Scientist: The target is a VRR-NUC domain-containing protein from the Terrabacteria group: MTLLEKEIEAMLRRHVHAMGGLFYKFVSPGNNGVPDRIAVLPGGRIWFIELKSDTGTPAALQEWQVEQLRKRGANAVFIQGKQEAIDWCVAHGIEWDQVKKAREEEGGDAR

The starting binder is a nanobody, numbered sequentially along its chain: QVQLVESGGGSVQAGGSLRLSCAASGTIFLILTMGWFRQAPGKEREGVAALFTDNGKTYYADSVKGRFTVSLDNAKNTVYLQMNSLKPEDTALYYCAASKRFIVRFTEEEKYDYWGQGTQVTVSA

The predicted pose of the binder on its target:
């Protein structure tokens, strides 16, 4: 099943909130290709996220921006499609089962 | 570009141990998953173990769980595969692989961007 980018974003936001994190859209005027989401995880861990639908592909400038962030030690990642979003959540202790709980509690349940 | 160089292969009798090394160089700051694969003669290449570089989380194939341990030395940019209690069935060419993505289903070899040339492990009965 292919999901729209906005649906994948909503899933990510719910999981980040479920573990007590914050999830923002990010805009840097004048700097094309900068990742357009930020996840702030417990412990002060910040991820810059470029989110794409299953059929989207990163533009060269978006890829370059992620590389520049990672070169400086920042956490930055491309997430393309539902499975990569799940993989990122699993890698960082966010359980997909918590989607239901996040919806019920809206506003960052800190489990 | 990322280059991966495996070493530490060799011959050992069943029950023995070997430690494989994978030295990474180049734009290694892009790598989020490091994996080990192996290919026995006449068989498809299979995933053995993987590790996420940002938090050290590890995954293992059932056939090696409890016997093999993957680890990362950030200072040396080197991933290790400690192989204990080796069996003849572990005989294979072992490859190090790396991905710019998080790969939880670590056996999906098409998701890995960079590959080493392999190091041979031979376990005699």
């Amino acid at each position: 099943m292919t999901l729209l980018e906005k649906e994948i974003e909503a899933m990510l936001r719910r999981h980040v909130h479920a573990m007590g994190g914050l999830f923002y859209k990010f805009v840097s005027p004048g700097n094309n290709g900068v990742p357009d989401r930020i996840a702030v995880l417990p412990g002060g861990r910040i991820w810059f996220i470029e989110l794409k639908s299953d059929t989207g592909t990163p533009a060269a400038l978006q890829e370059w921006q992620v590389e520049q962030l990672r070169k400086r030690g920042a956490n930055a990642v491309f997430i393309q499609g539902k499975q990569e979003a799940i993989d990122w959540c699993v890698a960082h202790g966010i359980e997909w089962d918590q989607v239901k709980k996040a919806r019920e509690e809206e506003g960052g349940d800190a489990r | 570009q990322v280059q991966l160089v495996e070493s530490g292969g060799g011959s050992v009798q069943a029950g023995g141990s070997l430690r494989l090394s994978c030295a990474a160089s180049g734009t290694i700051f892009l790598i989020l998953t490091m994996g080990w694969f192996r290919q026995a003669p006449g068989k498809e290449r299979e995933g053995v173990a993987a590790l996420f570089t940002d938090n050290g989380k590890t995954y293992y194939a059932d056939s090696v769980k409890g016997r093999f341990t993957v680890s990362l030395d950030n200072a040396k940019n080197t991933v290790y595969l400690q192989m204990n209690s080796l069996k003849p069935e572990d005989t294979a060419l072992y490859y190090c692989a790396a991905s710019k993505r998080f790969i939880v289903r670590f056996t999906e070899e098409e998701k890995y961007d960079y590959w080493g040339q392999g190091t041979q492990v031979t376990v005699s009965a």

Where does it sit?

Colleague: Against target helices carrying E67, R70 and K71 and running from Q83 to H92, plus strand residues including W47 and V77. The structures and binding effects here come from prediction, so treat them as plausible guesses rather than measurements.

Scientist: The first round is L30S in CDR1, where leucine rests against target E67. Gain, loss or neutral?

Colleague: A predicted loss, so we keep the starting sequence. Serine only grazes target R70 and is probably too short to cover E67.

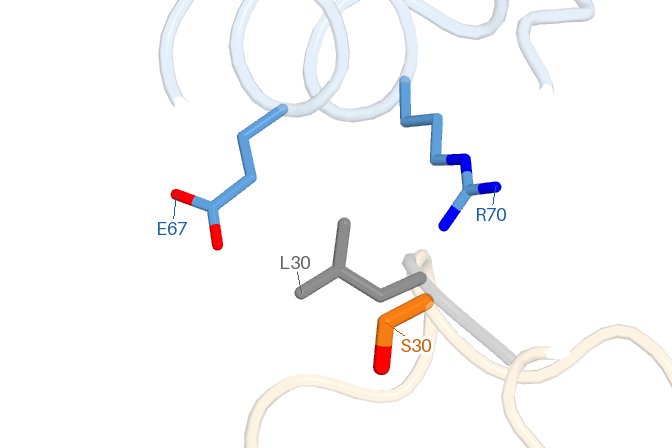
L30S beside target E67 and R70, with the old side chain gray, the new one orange and target residues blue. Dashes in these pictures mark polar contacts in a single prediction; a bond that most other predictions lack is treated as absent in the text.

Scientist: Next is L32I+D54E. L32 in CDR1 leans on target R70, while D54 in CDR2 touches W47 and hydrogen-bonds to H92. Is binding lower or higher?

Colleague: Higher, as modelled, and this becomes the parent sequence. I32 adds target V77, E54 keeps both partners, and binder F102 picks up target D87. Snugger packing may explain it, but neither swap can take sole credit.

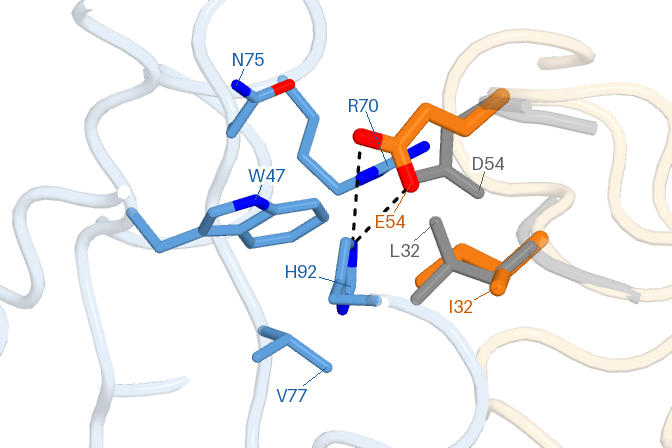
L32I+D54E with target W47, R70, V77 and H92.

Scientist: Would I regret ordering F29L+N55R? F29 in CDR1 lies against target R70 and K71, its backbone bonding to R70. N55 in CDR2 hydrogen-bonds to target A91's backbone.

Colleague: Probably; predicted binding gets far worse. No reliable placement emerges, so I can't tell whether the lost ring or the long, charged arginine is responsible.

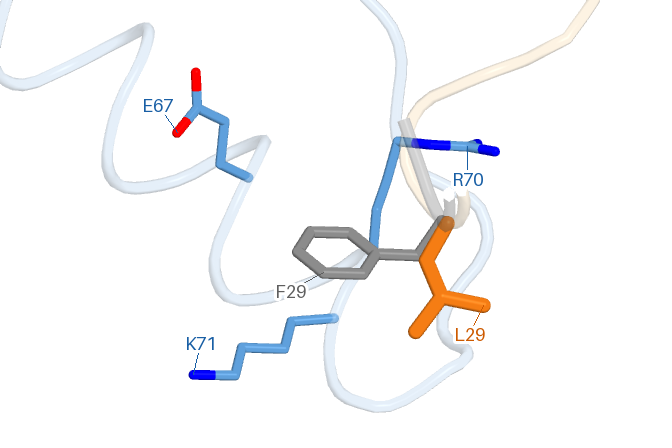
F29L, laid onto the earlier pose, near target E67, R70 and K71.

Scientist: How would you label I32S, where isoleucine contacts target R70 and V77?

Colleague: An expected loss. Serine hydrogen-bonds to R70 but leaves V77. The binder shifts, and its F52, N55 and K57 lose contacts with target V90 and A91. Nonpolar packing here seems to steady the pose.

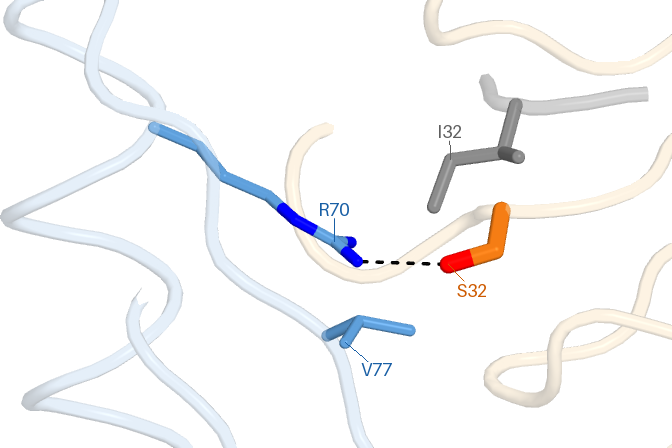
I32S with target R70 and V77.

Scientist: V104 in CDR3 sits against target D87 and V90. Does V104N lower or raise binding?

Colleague: Neither; the prediction is essentially the same, and we keep valine. Asparagine gives up V90 but adds a hydrogen bond from its backbone to D87, while binder K111 forms a salt bridge with target E84. Those changes may offset one another.

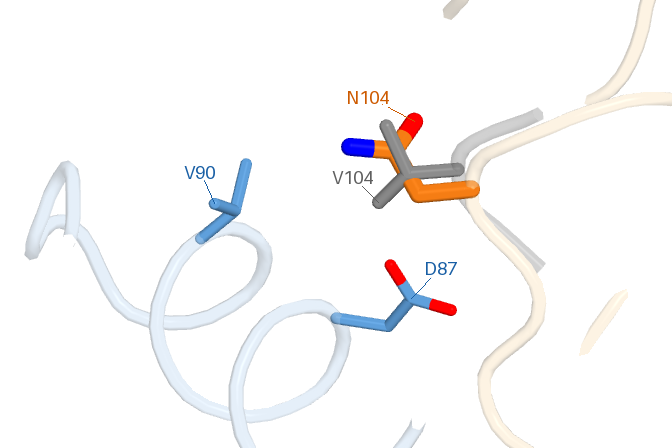
V104N with target D87 and V90.

Scientist: F102 in CDR3 nestles among target W47, V77, D87, W88, A91 and H92. Is F102W an order I'd regret?

Colleague: Probably; computed binding is much worse. The complex has no dependable arrangement. Tryptophan's double ring may be too large for this mostly hydrophobic pocket.

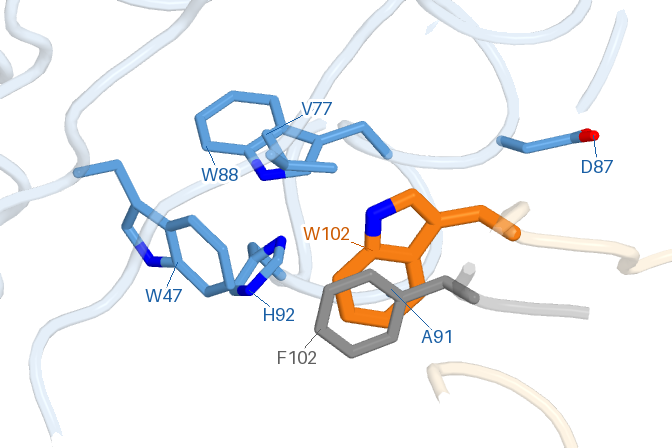
F102W among target W47, V77, W88 and H92.

Scientist: F102L+I103L changes that same ring and its neighbor, which only brushes target D87. Gain, loss or neutral?

Colleague: A large predicted loss. L102 retains just target W88 and A91, and L103 has no lasting partner. An underfilled pocket is plausible, though either swap could contribute.

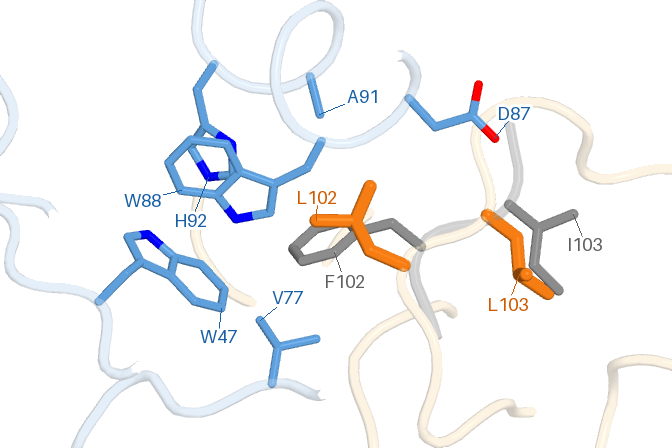
F102L+I103L among target W47, D87, W88 and A91.

Scientist: In N55L+R105H, N55 bonds to target A91's backbone, and R105 in CDR3 hydrogen-bonds to target Q83. Lower or higher?

Colleague: Much lower, by the prediction. L55 touches A91 and H92, but its side chain can't hydrogen-bond, and H105 makes no stable contact. Binder E54 also trades its bond to target H92 for a salt bridge with R70. Together, the lost hydrogen bonds probably outweigh the additions.

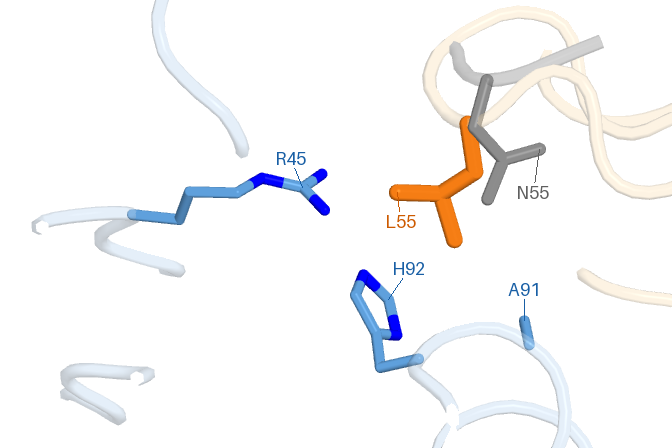
N55L near target R45, A91 and H92.

Scientist: Would I regret E54L+I103G? E54 touches target W47 and bonds to H92, while I103 skims D87.

Colleague: Probably; binding is expected to fall sharply. The model finds no convincing fit. Leucine removes a hydrogen-bonding group and glycine may loosen CDR3, but I can't separate their effects.

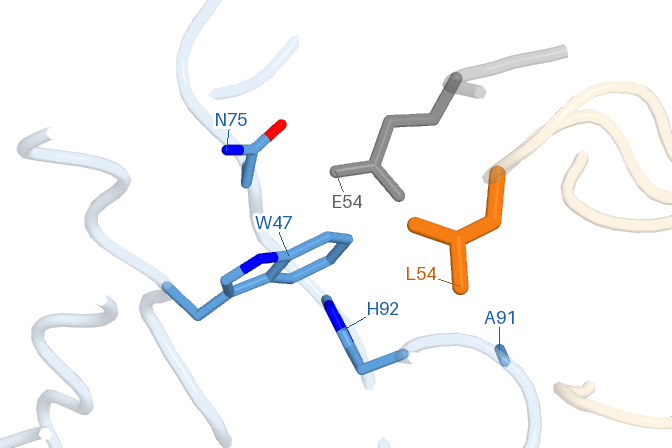
E54L near target W47, A91 and H92.

Scientist: What label does V104L get, with valine against target D87 and V90?

Colleague: A predicted gain, and it joins the parent sequence. Leucine makes the backbone bond to D87 that asparagine did, yet keeps V90, probably through its nonpolar reach. Binder K57 also settles against target A91, and binder I103 against target E84.

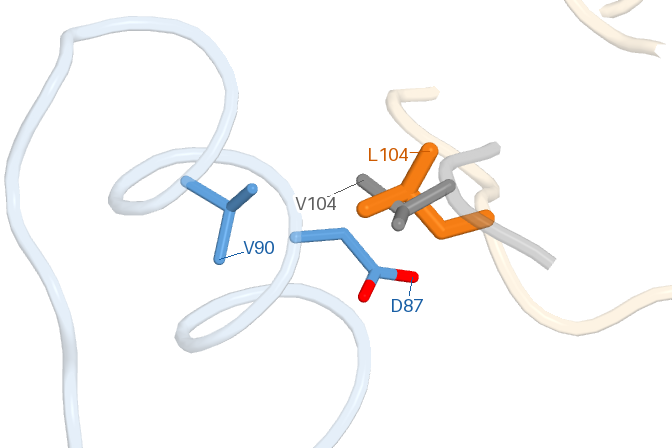
V104L with target D87 and V90.

Scientist: E108 in CDR3 now lies near target D87, both negatively charged. Is binding lower or higher after E108D?

Colleague: Far lower, in the model. Aspartate has no consistent target contact, and binder I103 and K111 both lose target E84, salt bridge included. Perhaps glutamate helps shape the loop, which could matter more than the repulsion.

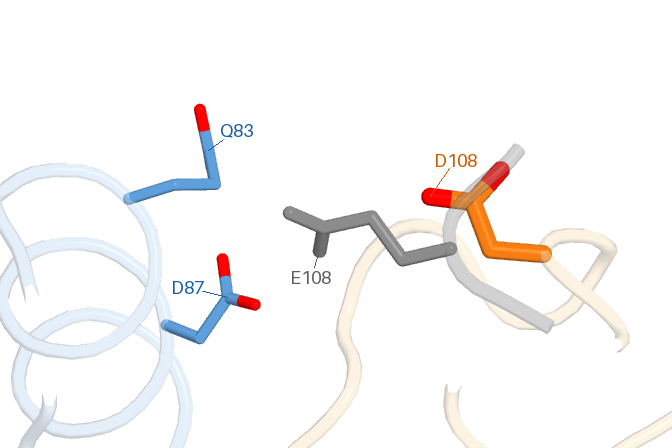
E108D near target Q83 and D87.

Scientist: I28 in CDR1 has no regular contact with the target. Would I regret ordering I28T?

Colleague: Probably; predicted binding is far worse. Threonine makes no regular contact either, yet binder I103 loses target E84 and binder R105 loses its bond to target Q83. Local contacts don't explain this.

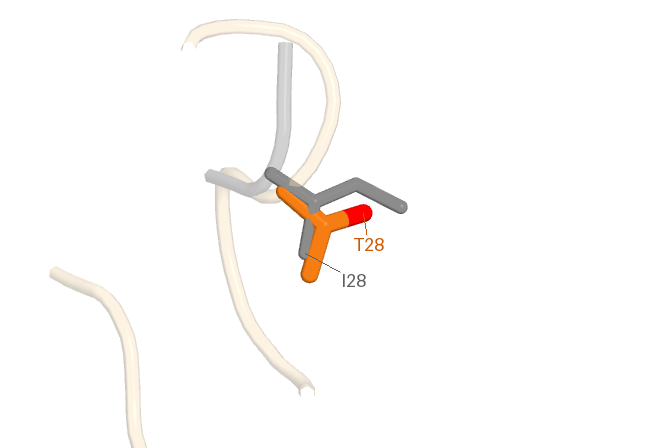
I28T, with the old binder laid onto the new pose and no target residue close enough to draw.

Scientist: Label E54H for me. The glutamate touches target W47 and H92, hydrogen-bonding to the latter.

Colleague: A large computed loss. Histidine keeps only W47, and binder N55 and K57 lose contacts with target A91. The acid's bond to H92 probably helps hold CDR2 in place.

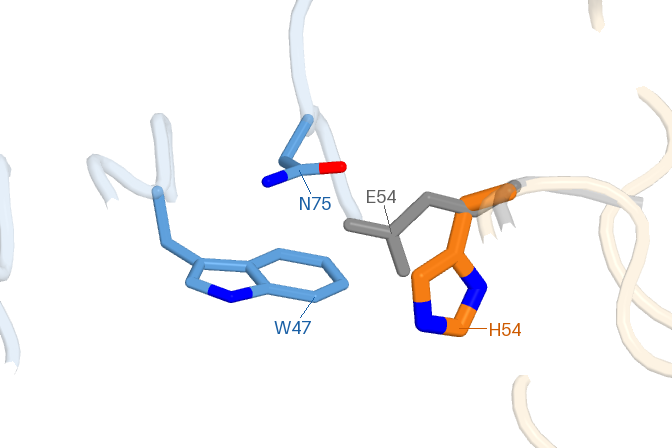
E54H beside target W47 and N75.

Scientist: Y59 in CDR2 rests on target V90. Lower or higher after Y59W?

Colleague: Higher, as predicted, so the parent sequence takes it. Tryptophan has no persistent target contact, though, and binder E54 stops packing against target H92 while keeping its hydrogen bond. The contacts leave this gain unexplained.

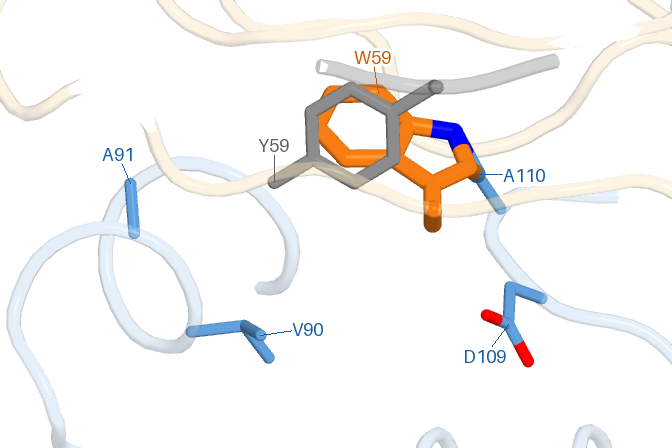
Y59W near target V90, A91 and A110.

Scientist: Would I regret E54G, which replaces the glutamate meeting target W47 and H92?

Colleague: Probably; modelled binding drops steeply. No trustworthy pose remains. Glycine offers neither packing nor a side-chain hydrogen bond, which supports the idea that an acid belongs here.

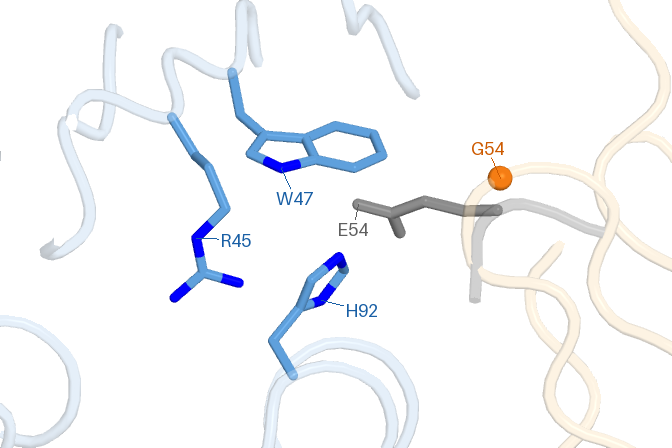
E54G near target R45, W47 and H92.

Scientist: F29 lies along target R70 and K71, with its backbone bond to R70. Is F29S a gain, a loss or neutral?

Colleague: A large predicted loss. Serine keeps those contacts, but binder I103 and K111 stop packing against target E84. The ring may cover more of the long R70 and K71 side chains and so steady the binder.

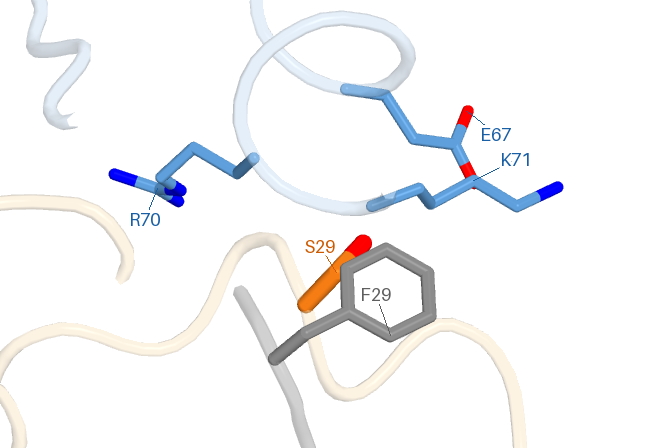
F29S with target E67, R70 and K71.

Scientist: F102T replaces the ring in the pocket around target W47, V77 and W88. Is binding lower or higher?

Colleague: Lower, we expect. Threonine reaches only target D87 and W88, probably leaving the pocket underfilled. Binder F52 picks up target W47 and H92, which may cushion the loss.

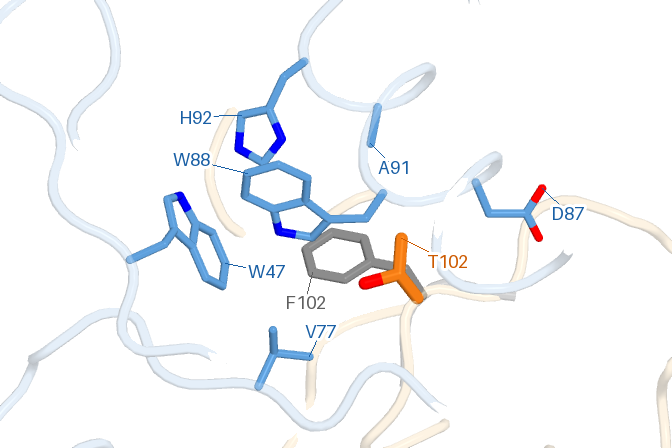
F102T among target W47, V77, D87 and W88.

Scientist: And would I regret I32F, where isoleucine meets target R70 and V77?

Colleague: Probably; predicted binding is much worse. Phenylalanine adds target W47, but binder K57 loses its bond to target V90, and binder I103 loses target E84. The bulky ring may nudge the other loops out of position.

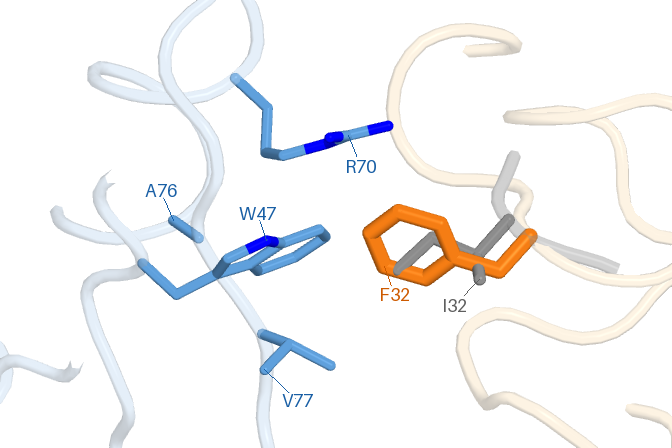
I32F with target W47, R70 and V77.

Scientist: Which design comes out best overall?

Colleague: L32I+D54E+Y59W+V104L, predicted to bind far better than the start, with a confidently modelled interface: QVQLVESGGGSVQAGGSLRLSCAASGTIFLIITMGWFRQAPGKEREGVAALFTENGKTWYADSVKGRFTVSLDNAKNTVYLQMNSLKPEDTALYYCAASKRFILRFTEEEKYDYWGQGTQVTVSA

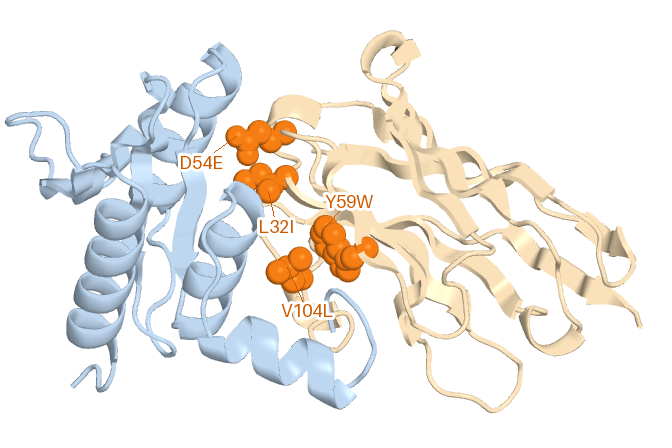
The final complex, target pale blue and binder pale orange, with side chains that differ from the start as orange spheres.

Scientist: So what does this target want from a binder?

Colleague: The predictions favor phenylalanine at binder position 102, filling the pocket around target W47, V77 and W88. In CDR1, they favor F29 and L30 against the helix carrying target E67, R70 and K71, and a medium aliphatic side chain at 32. In CDR2, they favor an acid at 54 for target H92, with N55 and K57 bonding to the target backbone, although those two are never swapped alone. In CDR3, L104 covers target D87 and V90, R101 and K111 pair with target E84, and R105 bonds to target Q83.

They also favor keeping I28, W59 and E108, for reasons the contacts don't settle. They argue against serine at 29, 30 or 32, larger rings at 32 or 102, shrinking 102, and removing the acid at 54.